The binder covers a largely helical surface of its target, a lysozyme from a Solirubrobacterales bacterium. Arginine and lysine side chains make much of this surface basic, while a tryptophan, a tyrosine and several aliphatic residues offer nonpolar patches between the charges.

Target sequence: MRRLLPLLIAGIALLSLPSQSGAVTMATTKFVAGFEGFVSCPYADPAGHATIGYGHLLHYGPPTKADKRKWGCLTQAQALKLLRKDLRETEAEVFARIRGVRVNAPMVTALTSFAFNLGAGYLDFVPKRGTRPATNIARALRNGKYWRAAKQMLYFDGVIVGGKRYELAGLQIRRRKEHQLMARGIRTLKTGSANTDGNTSGGLGAG

Starting minibinder sequence: MEKYEKQLREAGVDPKEVMKSENPEEVFKFKLEKVLLENFPSDEESPELAEKLQKEIYKRFKKYVKEYKKQ

A model of the two together, with the target as the first chain:
Amino acid sequence: MRRLLPLLIAGIALLSLPSQSGAVTMATTKFVAGFEGFVSCPYADPAGHATIGYGHLLHYGPPTKADKRKWGCLTQAQALKLLRKDLRETEAEVFARIRGVRVNAPMVTALTSFAFNLGAGYLDFVPKRGTRPATNIARALRNGKYWRAAKQMLYFDGVIVGGKRYELAGLQIRRRKEHQLMARGIRTLKTGSANTDGNTSGGLGAG
Amino acid sequence: MEKYEKQLREAGVDPKEVMKSENPEEVFKFKLEKVLLENFPSDEESPELAEKLQKEIYKRFKKYVKEYKKQ
Repeated sequence: MRRLLPLLIAGIALLSLPSQSGAVTMATTKFVAGFEGFVSCPYADPAGHATIGYGHLLHYGPPTKADKRKWGCLTQAQALKLLRKDLRETEAEVFARIRGVRVNAPMVTALTSFAFNLGAGYLDFVPKRGTRPATNIARALRNGKYWRAAKQMLYFDGVIVGGKRYELAGLQIRRRKEHQLMARGIRTLKTGSANTDGNTSGGLGAG
Repeated sequence: MEKYEKQLREAGVDPKEVMKSENPEEVFKFKLEKVLLENFPSDEESPELAEKLQKEIYKRFKKYVKEYKKQ
């Protein structure tokens, strides 16, 4: 009998996410900030949800006057600090999905930017169009197929609206820059020192 | 311009579709990189050849853009 297994898995997954990395680099933060756009005061994102800074969600539904009273308008430095805090959770989810994989700082930045943009679950997603044979990014990395994982990232370049797929130039540009950074990391991984899982603070990971 | 258009389409990227973008040079680089990586190299190798070819083919796209702007 696996009592509590369904509840335990759901609860443990939510509770077991690391919250104390503290190691999200300013390089990761600035890289992501370059794509998210800065808006100092509360605004509606494209989905109509109250947002501030570099894409920080305040709540679902339109921004209100109370949002402005509570948050004011952030300086860019305040928004970057807020973004860095948000990225801790995303980076923790990336590490949970690639546990045991040797990575370095450029790879972490690229994967974190990807996961922040799409959701970390996309590391486990097998797209309809992708590298062959079919895989997902996290599995490719766990199997040591680093160049395949990097190539796989490029296939996430659009949105589906009303059942129809649309390519988006902004996503294509972002995916290419993430891929370039991932490729740079993979090259240095082959020549560098081994890196241990979970060590993102101040060090270049190498495998 | 027809010469560059044909060459770029034969390389796997439709330059007319790319020019519809607000950022055609970056979109071209993305589309070409993806096509080259699908054909070179294997999934297990560094993409150095694809990157070199992308750089060379991109030069032809820049000439296409120059001719496009003369119209």

All structures here are computed, and each reported effect rests on a model's assessment of the interface, not on measurement. Substitutions always refer to the binder, which has 71 residues, so any higher number belongs to the target.

In the starting complex, the binder's third helix lies across target residues including Lys151, Tyr155, Ile173 and Arg176. The following loop meets Arg148, and the fourth helix reaches Trp147 and Arg187. Each variant is made from, and compared with, the best design so far, called the incumbent.

## Variant 1: positions 30 and 43

With p.Phe30Lys/p.Asp43Gly, predicted affinity is much lower. In the incumbent, binder Phe30 nestles among target Leu154, Asp157, Gln172 and Arg176, while Asp43 forms salt bridges with Arg148 and Lys151. Lysine replaces a nonpolar ring with a charge, and glycine removes an acid. Either could be costly, but the variant cannot be placed reliably on the target.

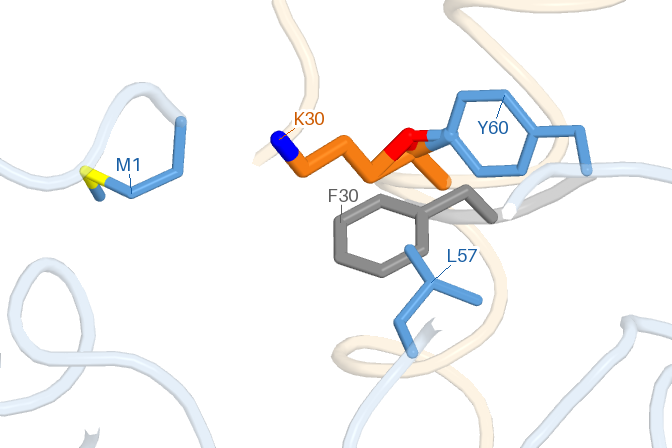
The p.Phe30Lys site with target Met1, Leu57 and Tyr60 in blue, the old side chain in gray and the new in orange, and the old binder overlaid on the new pose. Here and below, any dashes link polar atoms that lie close in one sampled model; the text follows the consensus of the predictions, so the two can differ.

## Variant 2: positions 33 and 43

The pair p.Glu33His/p.Asp43Trp ranks worse. Binder Glu33 pairs with target Arg176 and hydrogen bonds to His179, so these substitutions together withdraw two acids from a basic surface. Poorer charge complementarity is a plausible cause, although the new contacts are too uncertain to confirm it.

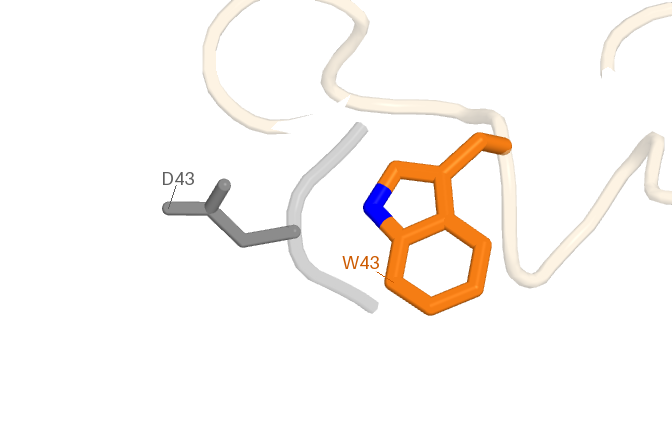
The p.Asp43Trp site, with the old binder superposed on the new pose and no target residue near enough to draw.

## Variant 3: positions 30 and 43

Computed binding goes down sharply with p.Phe30Asn/p.Asp43Glu, and no dependable binding mode emerges. Glutamate preserves the loop's charge, whereas the small, polar asparagine cannot reproduce the broad packing of Phe30. This suggests that the ring matters, though the longer acid may also fit poorly beside target Arg148 and Lys151.

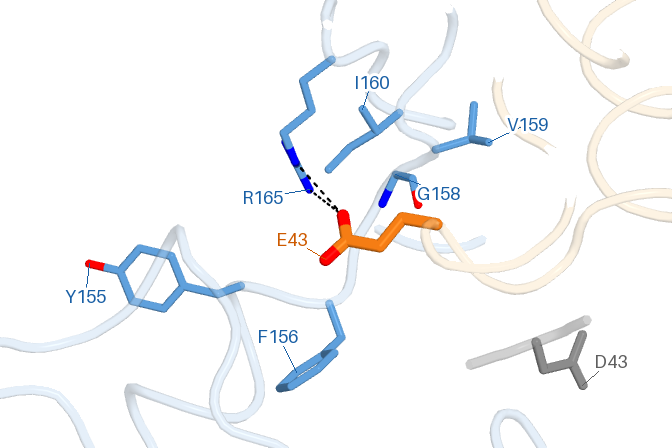
An overlay at p.Asp43Glu, with target Tyr155, Phe156, Ile160 and Arg165 among the residues drawn.

## Variant 4: positions 47 and 51

Introducing p.Pro47Leu/p.Glu51Trp leaves predicted affinity about the same, and the starting design stays. Leucine rests against target Trp147 as proline does, while Trp51 exchanges a salt bridge to Arg187 for packing against Ala183 and Arg187. In the binder's loop, Asp43 releases Arg148, Ser42 meets Trp147 and Arg148, and Phe40 gains a backbone hydrogen bond to Lys151. These gains and losses may cancel.

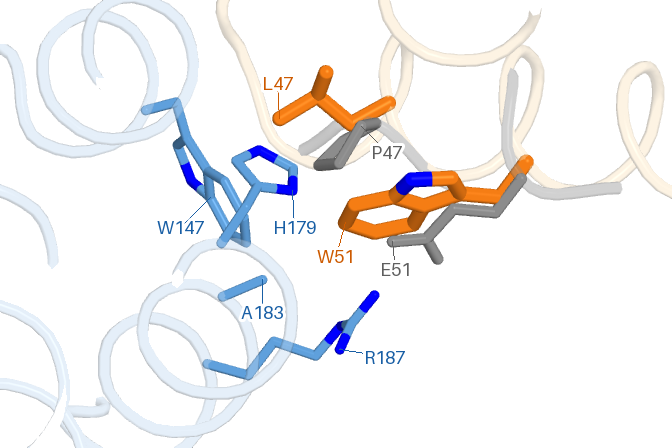
The p.Pro47Leu/p.Glu51Trp substitutions beside target Trp147, His179, Ala183 and Arg187.

## Variant 5: positions 26 and 38

The combination p.Glu26Ser/p.Glu38Ile is expected to hurt. Binder Glu26 lies against target Ile173 and pairs with Arg176, while Glu38 packs against and hydrogen bonds to Tyr155. Serine lacks the charge and reach for the first role, and the isoleucine side chain cannot hydrogen bond. With the new placement uncertain, either loss could be responsible.

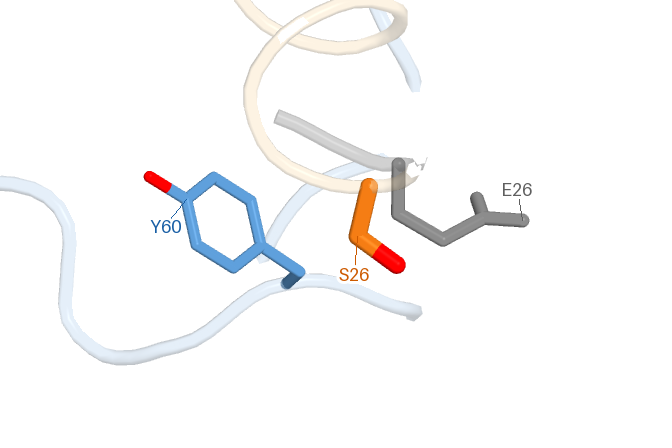
An overlay at p.Glu26Ser, showing target Tyr60.

## Variant 6: positions 41 and 47

Predicted affinity is much higher with p.Pro41Gln/p.Pro47Gln, which becomes the incumbent. Binder Pro41 only grazes target Lys151 and Gln41 has no consistent partner, while Gln47 keeps the contact with Trp147. Nearby, Phe40 gains a backbone hydrogen bond to Lys151, Ser42 settles against Trp147 and Arg148, and Asp43 lets go of Arg148.

Removing prolines may relax the loop or favor the fourth helix. However, variant 4 shows the same rearrangement without a net benefit, so the contacts alone do not explain the gain.

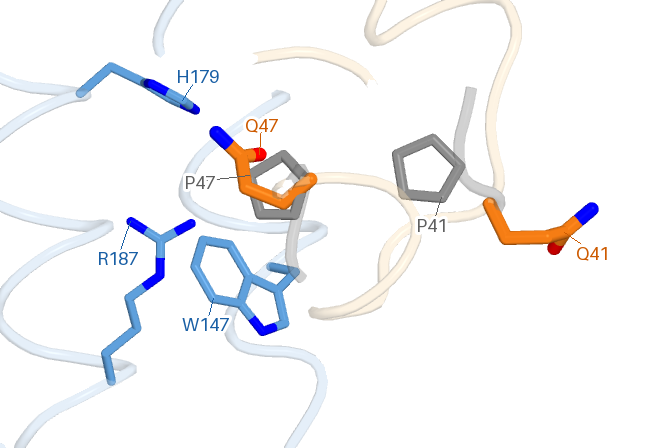
The p.Pro41Gln/p.Pro47Gln substitutions with target Trp147, His179 and Arg187.

## Variant 7: positions 30 and 34

Against the new incumbent, p.Phe30Met/p.Lys34Tyr ranks far worse and yields no trustworthy complex. Methionine is nonpolar but lacks the flat, rigid ring that lies between target Leu154 and Arg176. Tyrosine is bulkier than Lys34, which rests on Tyr155. Nonpolar character alone may be insufficient at position 30, but the tyrosine could equally account for the loss.

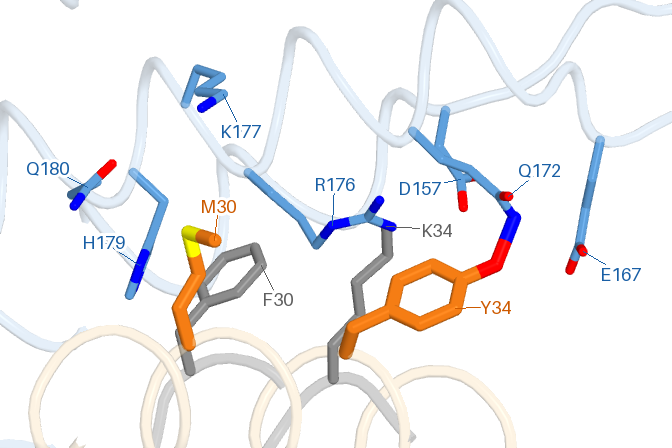
An overlay at p.Phe30Met/p.Lys34Tyr, including target Asp157, Gln172, Arg176 and His179.

## Variant 8: positions 40, 41 and 44

With p.Phe40Leu/p.Gln41Pro/p.Glu44Phe, computed binding goes up greatly, and all three substitutions are carried forward. In the incumbent, binder Glu44 touches target Trp147 and forms a salt bridge with Lys190. Phe44 gives up that bridge and sets an aromatic ring against the tryptophan. Leu40 retains the backbone hydrogen bond to Lys151, which the restored Pro41 brushes. Elsewhere, binder Lys34 gains packing against Leu154 and Glu48 pairs with Arg187, while Glu33 loses its hydrogen bond to His179.

Better nonpolar coverage of Trp147 is an attractive explanation, although no substitution is isolated. The return of proline also shows that a high rank does not require Gln41.

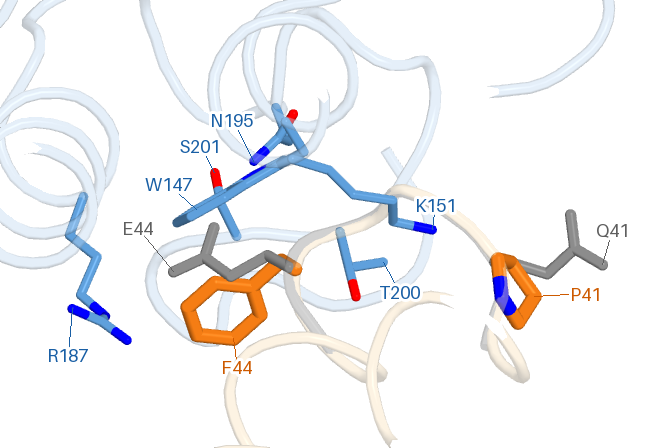
An overlay at p.Gln41Pro/p.Glu44Phe, including target Trp147, Lys151 and Arg187.

## Variant 9: positions 29 and 44

The pair p.Lys29Gln/p.Phe44Leu ranks about level with the incumbent and is not retained. Gln29 still lies against target Arg176, without the like charge of lysine, and Leu44 still covers Trp147. Binder Glu33 regains its bond to His179 as Glu48 loses its bridge to Arg187. Leucine seems an adequate substitute for the ring, unless relief of repulsion at position 29 conceals a cost.

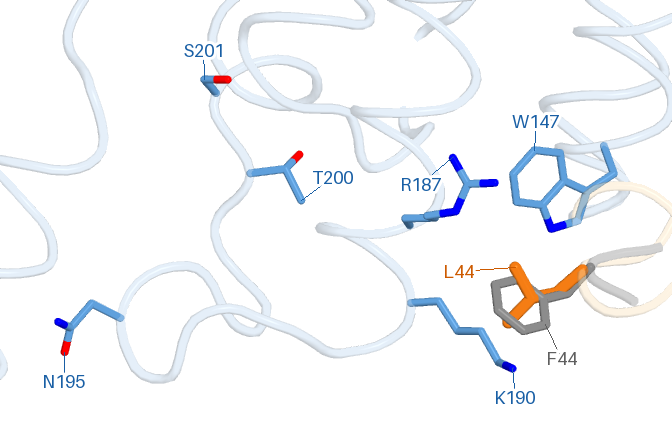
The p.Phe44Leu site, including target Trp147, Arg187 and Lys190.

## Variant 10: positions 37 and 51

Together, p.Leu37Tyr/p.Glu51Arg are expected to hurt severely. Binder Leu37 holds target Lys151 through packing and a backbone hydrogen bond, and Glu51 pairs with Arg187. Tyrosine may crowd the first site, and arginine would turn attraction into repulsion at the second. The modelled placement is too doubtful to distinguish these effects.

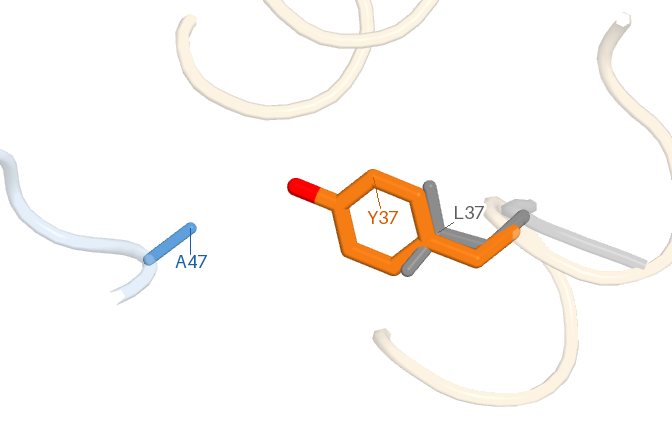
An overlay at p.Leu37Tyr, showing target Ala47.

## Variant 11: positions 27 and 44

For p.Val27Ala/p.Phe44Ala, predicted affinity is lower. Binder Val27 and Phe44 cover target Ala169 and Trp147, toward opposite ends of the interface. With both shortened, the binder sits differently: Ala27 just reaches target Tyr60, and Ala44 has no persistent contact. Methyl groups may offer too little surface to hold the original arrangement.

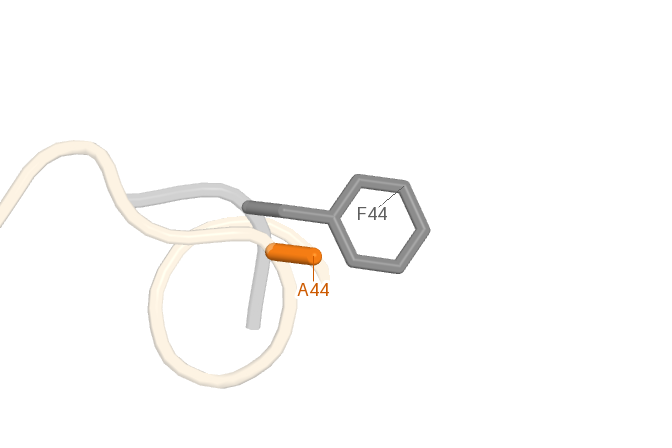
An overlay at p.Phe44Ala, with no target residue within drawing range.

## Variant 12: positions 23 and 43

The substitutions p.Asn23Leu/p.Asp43Gln send computed binding far down and leave the binder's position unresolved. In the incumbent, Asn23 rests on target Ile173 and Asp43 merely skims Trp147, contacts too modest to explain so large an effect. Both residues lie in loops, where asparagine and aspartate often stabilize turns, so the cost may be conformational.

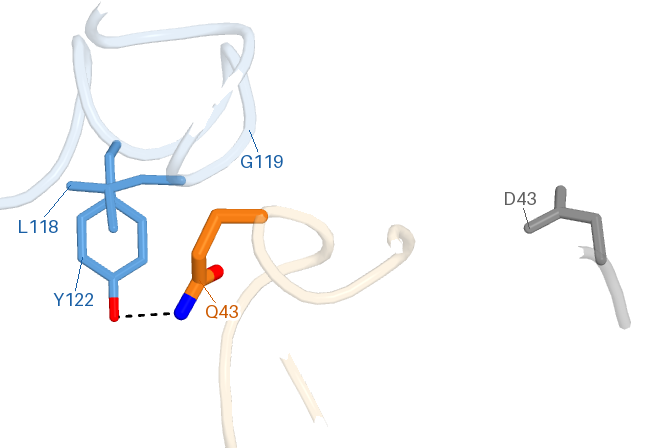
An overlay at p.Asp43Gln, showing target Leu118, Gly119 and Tyr122.

## Variant 13: positions 43, 44 and 47

The triple substitution p.Asp43Phe/p.Phe44His/p.Gln47Thr ranks much worse. All three positions border target Trp147 in the incumbent, where Gln47 also hydrogen bonds to His179. Histidine is more polar than phenylalanine, threonine is shorter than glutamine and less suited to a helix, and the loop loses an acid. Any of these may contribute, and no reliable complex is available to separate them.

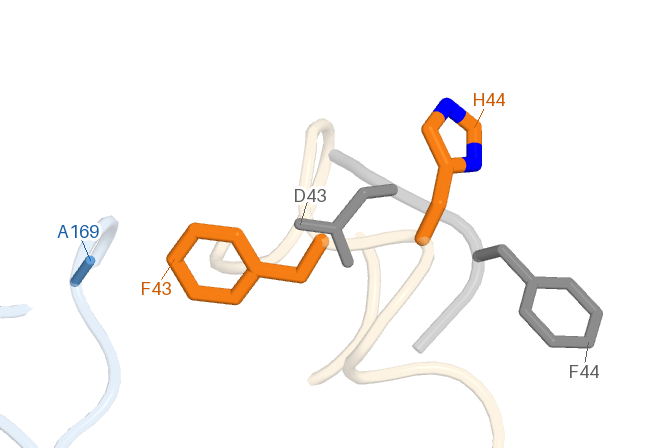
An overlay at p.Asp43Phe/p.Phe44His, showing target Ala169.

## Variant 14: positions 33 and 44

Predicted affinity is far lower with p.Glu33Gln/p.Phe44Asn. The binder adopts another orientation, in which Gln33 meets target Ala47 and Asn44 finds no stable partner. The neutral amide cannot replace the salt bridge from Glu33 to Arg176, and asparagine offers Trp147 little nonpolar surface. As in variant 11, a small residue at position 44 accompanies displacement, though again alongside a second substitution.

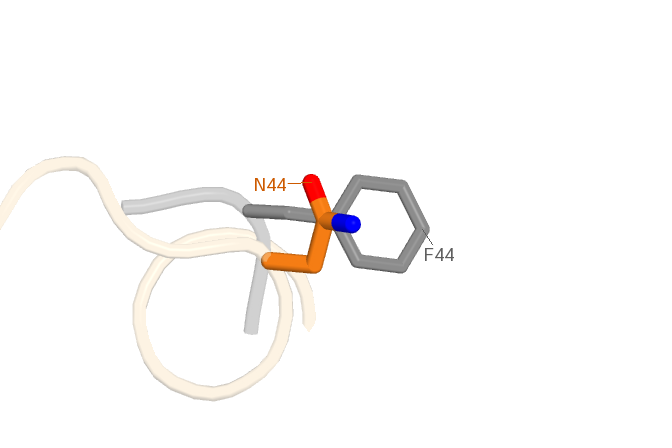
An overlay at p.Phe44Asn, with no target residue close enough to appear.

## Variant 15: positions 42 and 60

The pair p.Ser42Asp/p.Arg60Ile is expected to help, and both substitutions enter the incumbent. Asp42 preserves the packing of serine against target Trp147 and Arg148 and converts its hydrogen bond with Lys151 into a salt bridge. Neither residue at binder position 60 engages the target consistently. The new ion pair is the more direct explanation, but removing a positive charge may also suit this basic surface.

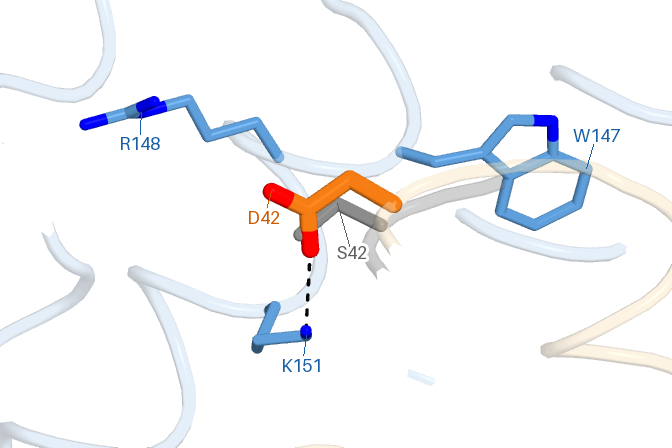
The p.Ser42Asp site with target Trp147, Arg148 and Lys151.

## Variant 16: positions 31 and 34

Computed binding goes down steeply for p.Lys31Glu/p.Lys34Tyr, whose placement is uncertain. Binder Lys31 pairs with target Glu167, so reversing its charge would set two acids together. Lys34 packs against Leu154 and Tyr155 despite the nearby positive charge of Arg129. Tyrosine at this position also features in the large loss of variant 7, but is never tested alone.

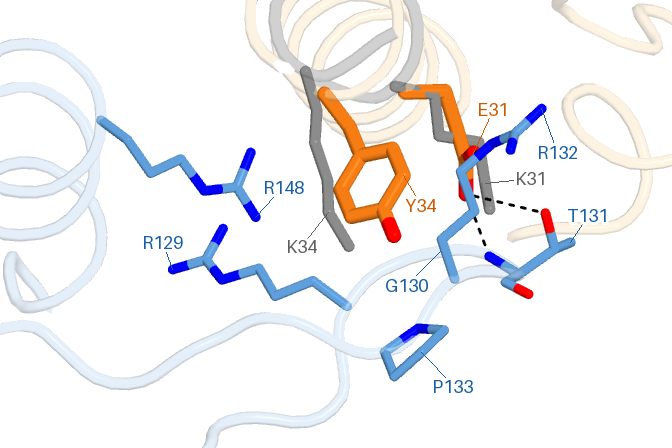
An overlay at p.Lys31Glu/p.Lys34Tyr, including target Arg129, Arg132 and Arg148.

## Variant 17: positions 38 and 54

With p.Glu38Ala/p.Gln54Glu, predicted affinity is essentially unchanged, and the incumbent stands. Ala38 loses the hydrogen bond to target Tyr155 and most of the packing. Glu54 forms a salt bridge with Arg176, which glutamine scarcely reaches, and binder Lys34 gains one with Asp157. The new ion pairs may offset the loss at Tyr155.

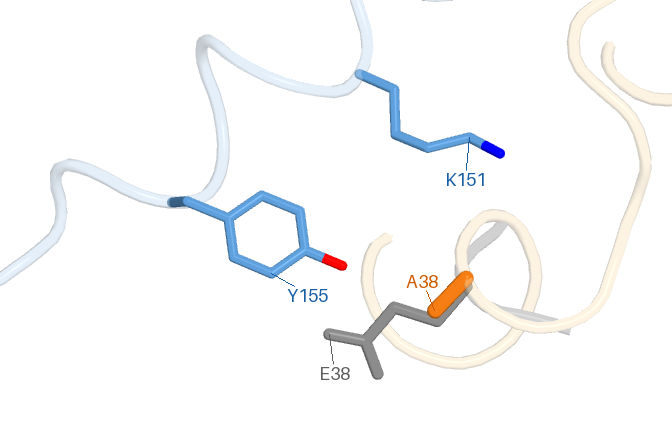
The p.Glu38Ala site with target Lys151 and Tyr155.

## The preferred design and the target's requirements

Variant 15 is the best design overall and ranks far better than the start, from which it differs by p.Phe40Leu/p.Ser42Asp/p.Glu44Phe/p.Pro47Gln/p.Arg60Ile.

Final sequence: MEKYEKQLREAGVDPKEVMKSENPEEVFKFKLEKVLLENLPDDFESQELAEKLQKEIYKIFKKYVKEYKKQ

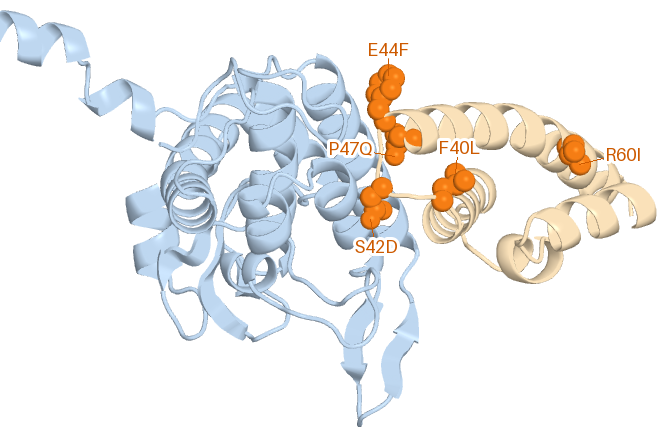
The whole final complex, with the target in pale blue, the binder in pale orange and side chains that differ from the start as orange spheres.

Because every variant combines substitutions, preferences at single positions remain inferences. The predictions favor two nonpolar anchors on the binder: phenylalanine at position 30, among target Leu154, Gln172 and Arg176, and a large hydrophobic residue at position 44, phenylalanine or perhaps leucine, against Trp147. Binder Val27, Lys34 and Leu37 extend the packing, and the best designs carry glutamine in place of proline at position 47.

Around these anchors, the predictions favor locally matched charges. Binder Glu26 and Glu33 face Arg176, Asp42 faces Lys151, and Glu48 and Glu51 face Arg187, while Lys31 complements the acidic Glu167. Positions 29, 38 and 51 show some latitude when other contacts compensate. Changes to avoid, on this computed evidence, are replacing Phe30, placing small or polar residues at position 44, introducing tyrosine at 34 or 37, and reversing the charge at 31 or 51. Loop residues Asn23 and Asp43 are also best retained, since every variant that alters either ranks worse.